Reshaping a nanobody against a TonB C-terminal domain protein

The starting design is a 125-residue nanobody that sits with its CDR2 and CDR3 loops against a strand and a helix of its target, a TonB C-terminal domain-containing protein from Myxococcota. All structures and binding effects here are computed, not measured, and may be mistaken.

Target sequence: MSKARPARLIWPKRTAETDQGTLVVLILSVDHDGFVTGVRRKGGSPRRRDEQAADAAWKFRYDPARDHDGRPIASKVDQPVVVL

Starting binder: QVQLQESGGGLVQAGGSLRLSCAASGGTSKLSAMGWFRQAPGKEREFVAASVWSGGNTYYADSVRGRFTISRDNAKNTVYLEMNSLKPEDTAVYYCAADNSLIFWVGEPDDYQFWGQGTQVTVSS

Computed backbone of the complex, before any changes:
């Protein structure tokens, strides 16, 4: 079984870390087609910055997780998002 | 307080079509999502379809994909469910659901804050 991996919006944008934003970690449900089907906050109650992070997360696309036969499956992903 | 009003249910022959509407009124909230759940007698409420504002995505239960279409009119705060190729197993009370947060799972009824009273859809064989 392999975990879902981001296909969009993460890899080419990595740069040196800065203090200009706030890190929010979301728990995303990702379907077998790589689309986000749910967003929850990892830890604590939701806050306004969580809504900004969630808005970005609904636009993400993933290479889905796969079972031992290589078939795509739904999974959960811990996804950090920086909000300015 | 947001209120949801469904319409368009009824009796239809198998293979037929219905269009459900759900209008949101009251309150000041901007909705982030609207969708449909259904419940047949003796069964748990199940997800049917949802429209999420962010990302512009629509989502469908596997049992209805290809037969049902969800669409929305943001100016009227209204969502529609166009149901085609109806089967007797589609018989249920259909509930409109909505939420004003982007922190939710589309298939989890407990994550939706606002609910309609339901409209009966009966598909005869």
């Amino acid at each position: 079984m392999s975990k879902a991996r981001p296909a969009r919006l993460i890899w080419p944008k990595r740069t040196a870390e800065t203090d200009q934003g706030t890190l929010v970690v979301l728990i995303l449900s990702v379907d077998h087609d790589g689309f986000v089907t749910g967003v929850r906050r990892k830890g604590g109650s939701p806050r306004r910055r969580d809504e900004q992070a969630a808005d970005a997360a609904w636009k993400f696309r993933y290479d889905p997780a796969r079972d031992h036969d290589g078939r795509p499956i739904a999974s959960k992903v811990d996804q950090p998002v920086v909000v300015l | 307080q947001v209120q949801l009003q469904e319409s368009g249910g009824g009796l239809v022959q198998a293979g037929g079509s219905l269009r459900l509407s759900c209008a949101a009124s009251g309150g000041t909230s901007k909705l982030s999502a609207m969708g449909w759940f259904r419940q047949a007698p003796g069964k748990e409420r199940e997800f049917v379809a949802a429209s999420v504002w962010s990302g512009g995505n629509t989502y469908y239960a596997d049992s209805v994909r290809g037969r049902f279409t969800i669409s929305r009119d943001n100016a009227k705060n209204t969502v529609y469910l166009e149901m085609n190729s109806l089967k007797p197993e589609d018989t249920a009370v259909y509930y409109c659901a909505a939420d004003n947060s982007l922190i939710f799972w589309v298939g989890e009824p407990d994550d939706y804050q606002f609910w309609g009273q339901g409209t009966q859809v009966t598909v005869s064989s």

Numbering runs sequentially along each chain, not by an antibody scheme. In CDR3, binder Phe104 and Val106 pair backbone to backbone with target Val39 and Thr37, while binder Asp111 forms a salt bridge with target Arg40. CDR2 reaches target Val36, Asp55 and Arg61, and both loops rest against Trp58 on the target's helix. Each variant is built on and compared with the best design so far, the baseline.

Relative to the starting baseline, Y59K/S101H is predicted to strongly disfavor complex formation. Originally, binder Tyr59 hydrogen-bonds to the backbone of target Val36 and lies against Val36, Thr37 and Trp58, while binder Ser101 hydrogen-bonds to target Glu51. The variant has no reliable modelled position. Lysine may be a poor substitute for the flat ring, but either change could be responsible.

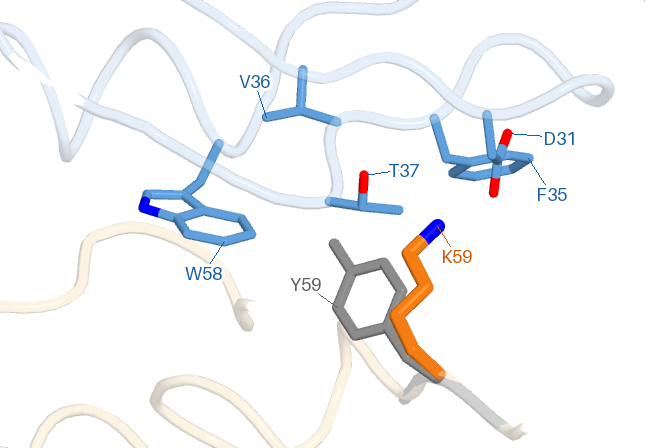
Y59K laid onto the earlier pose, with the old side chain gray, the new one orange and target residues, including Val36, Thr37 and Trp58, blue. These views use one predicted model apiece and draw its polar contacts as dashes; a bond that most other predictions lack is treated as absent in the text.

Carrying D111L, the binder forms a predicted interaction far weaker than the baseline's. Its placement becomes uncertain, but leucine cannot keep the aspartate's salt bridge to target Arg40, which suggests that this charge pair helps anchor the loop.

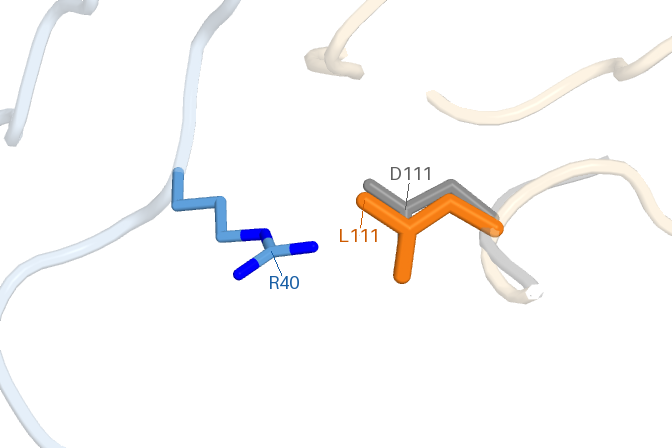
D111L laid onto the earlier pose, beside target Arg40.

For the S101R variant, predicted affinity falls. Arginine looks like a natural partner for target Glu51, yet it only grazes that residue, where serine makes a hydrogen bond. Opposite charges probably help little unless the geometry lets them pair.

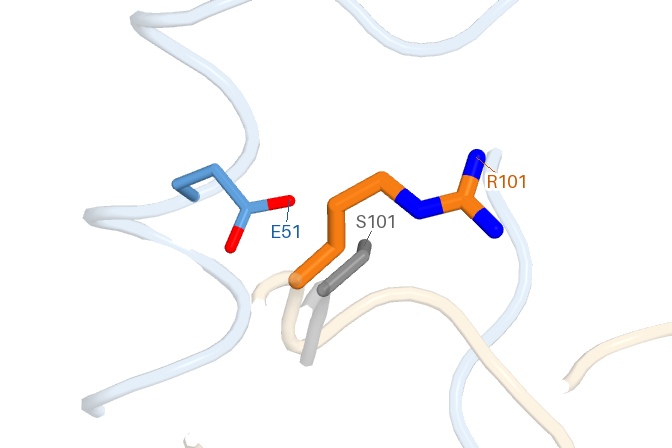
S101R beside target Glu51.

What L102D/D111L produces is much weaker predicted binding, with no dependable pose. Binder Leu102 normally lies against target Asp55 and Trp58, with Glu51 nearby, so aspartate would face acidic neighbors. However, D111L is already predicted to be very damaging alone, leaving the cost of L102D unknown.

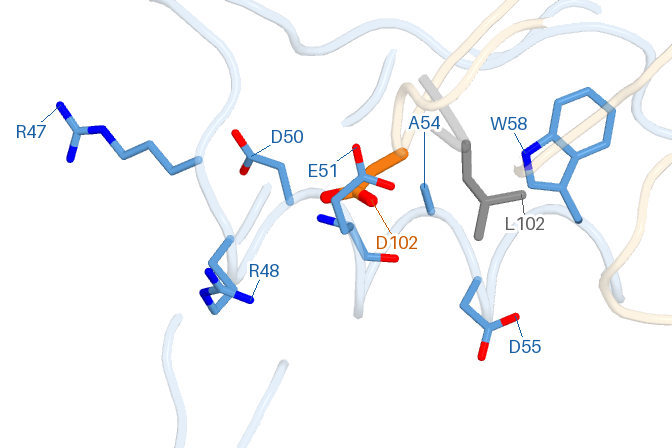
L102D laid onto the earlier pose, near target Glu51, Asp55 and Trp58.

Consider G55A/I103F, which is predicted to improve binding and becomes the baseline. Binder Gly55 hardly reaches target Trp58 and Lys59, whereas alanine, with its added methyl group, rests on both. Binder Phe103 keeps isoleucine's contacts with target Val39, Arg40 and Asp50 and adds Arg41, Pro46, Glu51 and Ala54, spanning strand and helix. Meanwhile, binder Ser101 and Leu102 lose their hydrogen bonds to target Glu51, and binder Ser54 stops packing against target Asp55. Fuller packing seems to outweigh those losses, though the credit cannot be divided between the changes.

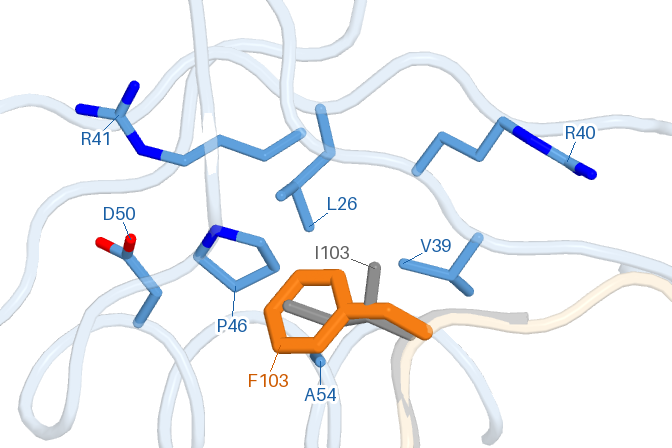
I103F among target Val39, Arg40, Arg41, Pro46, Asp50 and Ala54.

Relative to this baseline, Y59R/V106Y is expected to strongly disfavor complex formation. It removes the binder's Tyr59 ring from target Val36 and Thr37 and enlarges binder Val106, which fits against target Thr37 and Trp58. No convincing pose emerges, so lost packing and crowding are only possible explanations.

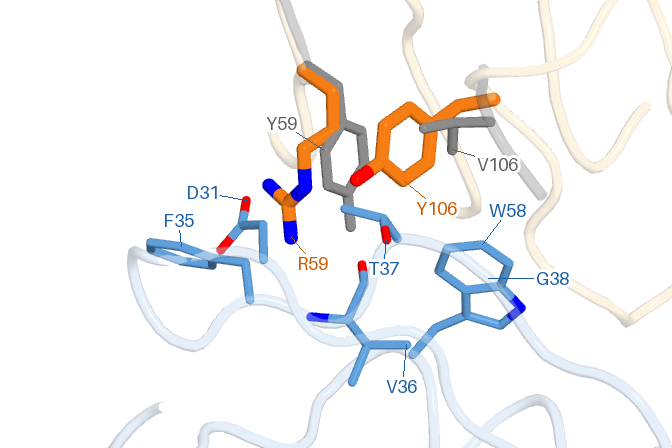
Y59R/V106Y laid onto the earlier pose, near target Val36, Thr37 and Trp58.

Carrying L102Y/V106H, the binder has a much weaker modelled interaction than the baseline. Binder Leu102 lies along the target helix from Glu51 to Trp58, and binder Val106 sits at the backbone pairing. Larger, more polar rings may not fit these places, but the variant cannot be placed well enough to tell.

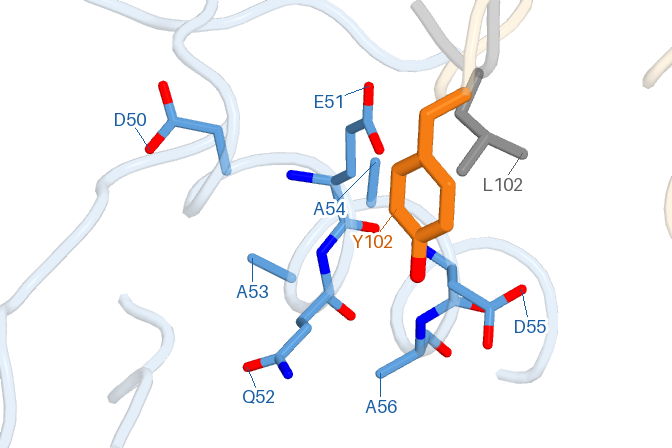
L102Y laid onto the earlier pose, near target Glu51, Ala54 and Asp55.

For the N57S variant, computed affinity stays about level, and the baseline is kept. Binder Asn57 hydrogen-bonds to target Arg61 and the backbone of Trp58, while serine holds no lasting contact. Elsewhere, binder Ser54 and Trp105 gain packing with target Trp58 and Val39 respectively, and binder Ala55 leaves target Lys59. The hydrogen bonds may be worth little, or these shifts may compensate.

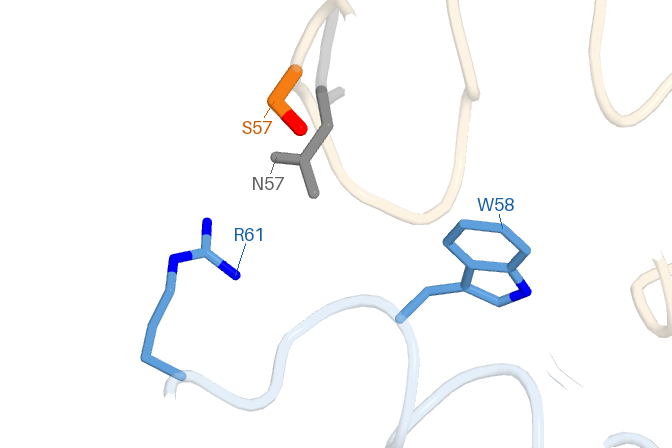
N57S beside target Trp58 and Arg61.

What F103S/F104W produces is far weaker predicted binding, without a trustworthy pose. Serine cannot fill the space that binder Phe103 occupies between the target's strand and helix, and tryptophan may be too large where binder Phe104 meets target Trp58. Either could explain the loss.

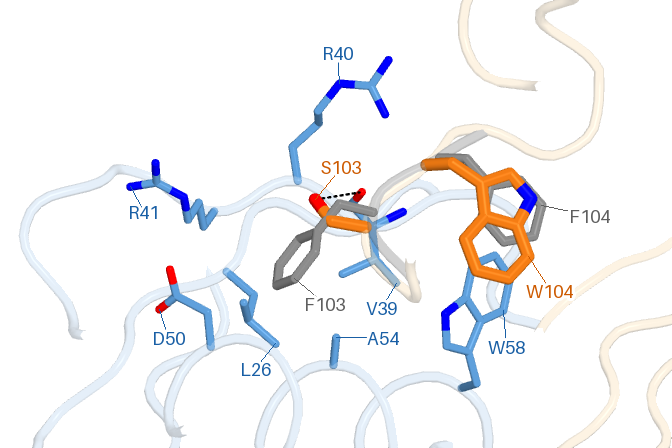
F103S/F104W near target Val39, Arg40, Ala54 and Trp58.

Consider A55L, which is expected to worsen binding. The binder's alanine touches target Trp58 and Lys59, but leucine keeps only Lys59, and binder Asn57 loses its hydrogen bond to target Arg61. The bigger side chain probably nudges CDR2 out of its close fit.

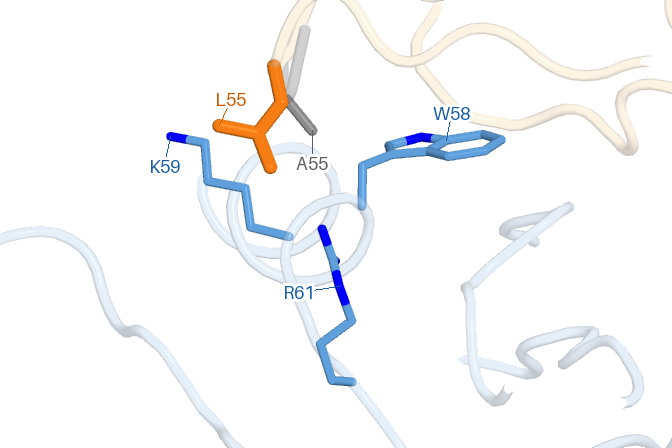
A55L near target Trp58, Lys59 and Arg61.

Relative to the baseline, V52Y/F104Y is computed to disfavor complex formation heavily. Binder Val52 and Phe104 both press against target Trp58, and each change adds bulk and a hydroxyl there. That may crowd a snug nonpolar contact, although the variant's placement is too uncertain to show it.

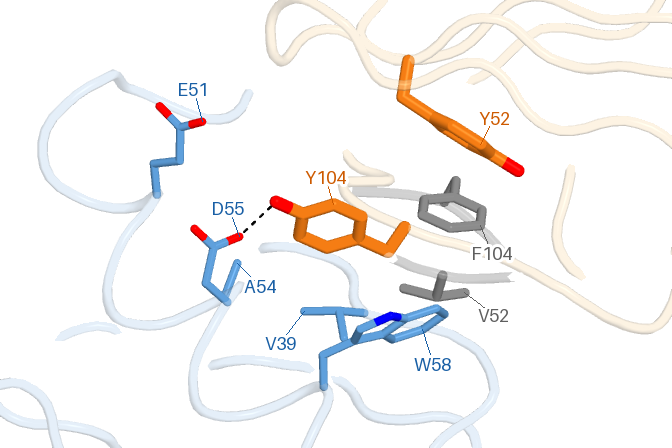
V52Y/F104Y near target Val39, Asp55 and Trp58.

Carrying F104Y/V106T, the binder is predicted to interact far more weakly than the baseline, and it finds no settled position. These modest changes each introduce a hydroxyl where a nonpolar side chain meets target Trp58. Burying a hydroxyl without a partner is costly, which may be the problem at either site.

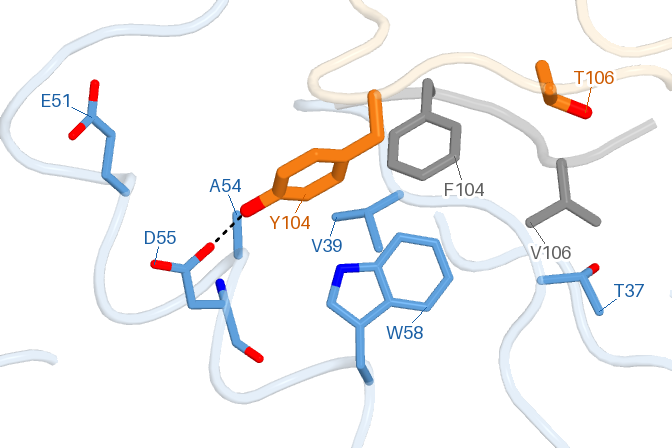
F104Y/V106T near target Thr37, Val39 and Trp58.

For the N57R variant, predicted affinity rises, making it the baseline. Arginine gives up asparagine's hydrogen bonds and lies against target Phe35, despite the like charge of target Arg61 nearby. Binder Ser54 gains packing with target Trp58 and a backbone hydrogen bond to target Lys59. Binder Trp105 reaches target Val39, while binder Ala55 leaves target Lys59. Most of these shifts also accompany N57S, so the Phe35 contact and the new hydrogen bond are the likelier sources of the gain.

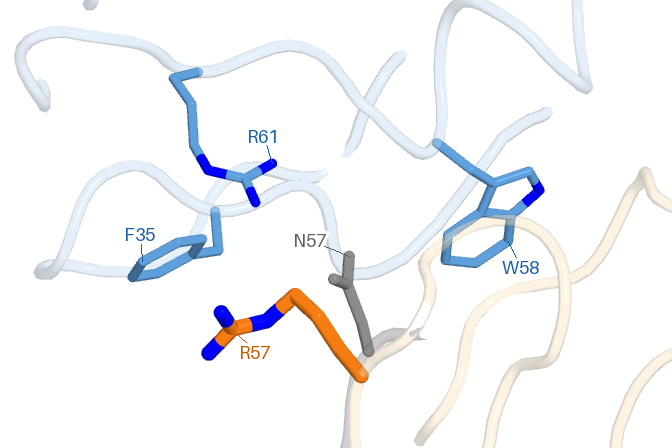
N57R near target Phe35, Trp58 and Arg61.

What S54R/F103L produces is weaker modelled binding. Binder Arg54 forms a salt bridge with target Asp55, but gives up serine's contacts with target Trp58 and Lys59. Binder Leu103 falls short of target Arg41, Pro46 and Glu51, which phenylalanine reaches. The new charge pair apparently cannot cover the combined losses.

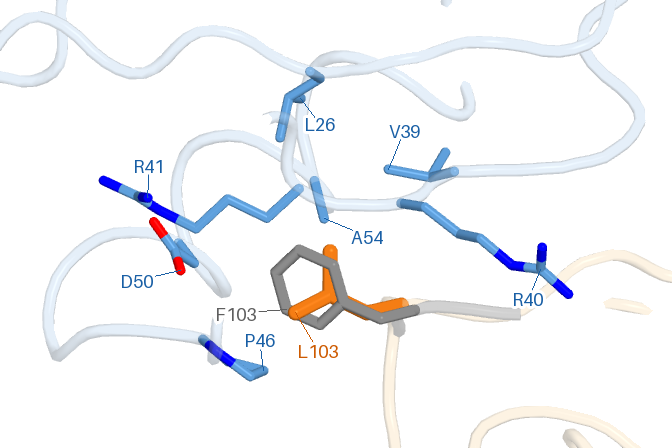
F103L among target Val39, Arg40, Arg41, Pro46 and Asp50.

Consider S54Y/L102F, which is predicted to worsen binding greatly. Binder Tyr54 keeps the backbone hydrogen bond to target Lys59 but loses serine's hydrogen bond to target Asp55 and its packing against Asp55 and Trp58. Binder Phe102 retains leucine's contacts. The visible losses are at binder position 54, though the larger ring at 102 could carry a cost that contacts do not reveal.

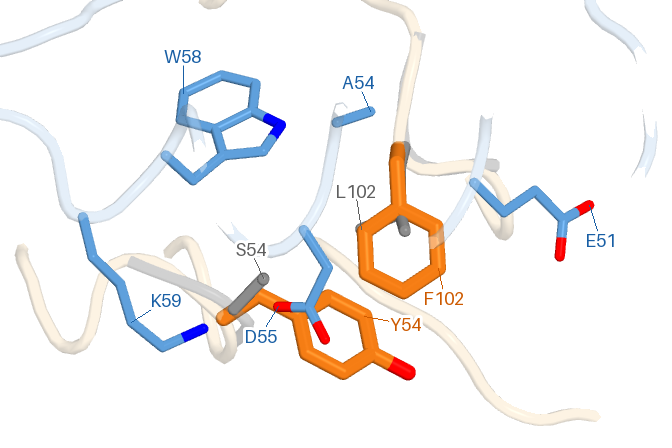
S54Y/L102F near target Glu51, Asp55, Trp58 and Lys59.

Relative to the baseline, S54H/W105D is predicted to favor complex formation, and both changes are carried forward. Binder His54 preserves the hydrogen bonds to target Asp55 and Lys59 and still touches Trp58. At binder position 105, tryptophan's broad contact with target Ser29, Gly38, Val39, Arg40 and Lys76 gives way to an aspartate that hydrogen-bonds to Ser29, rests on Gly38 and forms a salt bridge with Arg40. Binder Phe103 trades target Pro46 for Arg47, and binder Leu102 stops packing against target Trp58. Polar partners may suit this patch better than bulk, but neither change is tested alone.

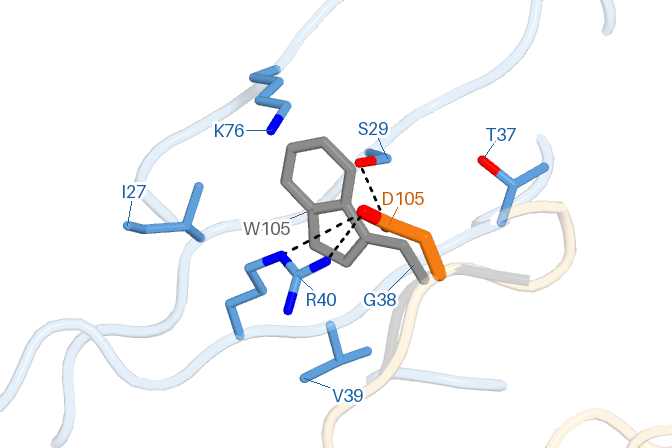
W105D near target Ser29, Gly38, Arg40 and Lys76.

Carrying F103L/D105Y, the binder forms a far weaker predicted interaction than the baseline. Binder Tyr105 lies against target Ser29, Thr37 and Gly38 without aspartate's hydrogen bond or salt bridge. Binder Leu103 picks up target Pro46 but loses Arg41, Arg47, Asp50 and Glu51. Among other shifts, binder Ser101 and Leu102 regain hydrogen bonds to target Glu51, apparently too little to compensate.

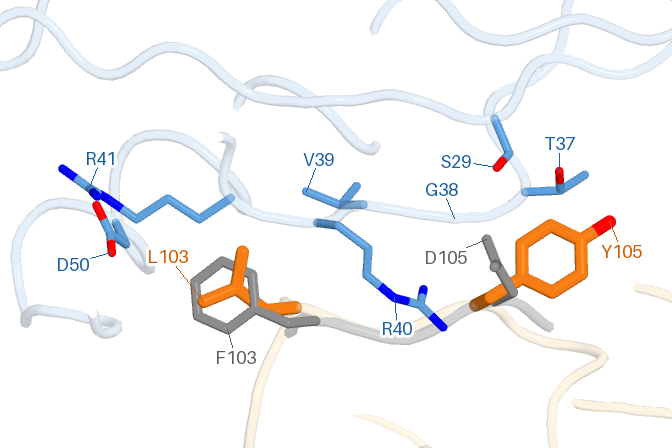
F103L/D105Y near target Ser29, Gly38, Arg40 and Asp50.

The best design overall carries S54H/G55A/N57R/I103F/W105D. It is predicted to bind far better than the start, with a confidently modelled interface.

Final binder: QVQLQESGGGLVQAGGSLRLSCAASGGTSKLSAMGWFRQAPGKEREFVAASVWHAGRTYYADSVRGRFTISRDNAKNTVYLEMNSLKPEDTAVYYCAADNSLFFDVGEPDDYQFWGQGTQVTVSS

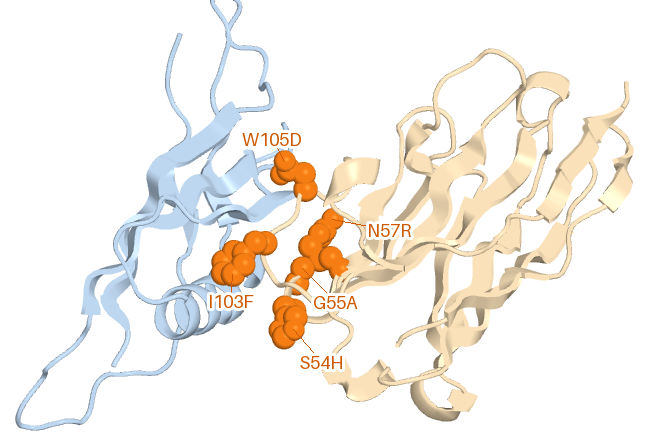
The whole final complex, with the target pale blue, the binder pale orange and the side chains that differ from the start as orange spheres.

The predictions favor a binder that pairs its CDR3 backbone with target Thr37 and Val39 and surrounds target Trp58 with closely fitting nonpolar groups: binder Val52, Ala55, Phe104 and Val106. The favored design also has binder Leu102 along the helix, Phe103 between helix and strand, and Tyr59 against target Val36. Around that core, it offers binder Asp111 and Asp105 to target Arg40, a hydrogen-bonding side chain at binder position 54 to target Asp55, and binder Arg57 to target Phe35.

Single changes argue against losing the acid at binder position 111, or placing leucine at 55 or arginine at 101. With less certainty about each site, paired changes argue against shrinking binder Phe103, replacing Tyr59 with a positive charge, putting a ring at 102, or adding bulk or hydroxyls at 52, 104 and 106.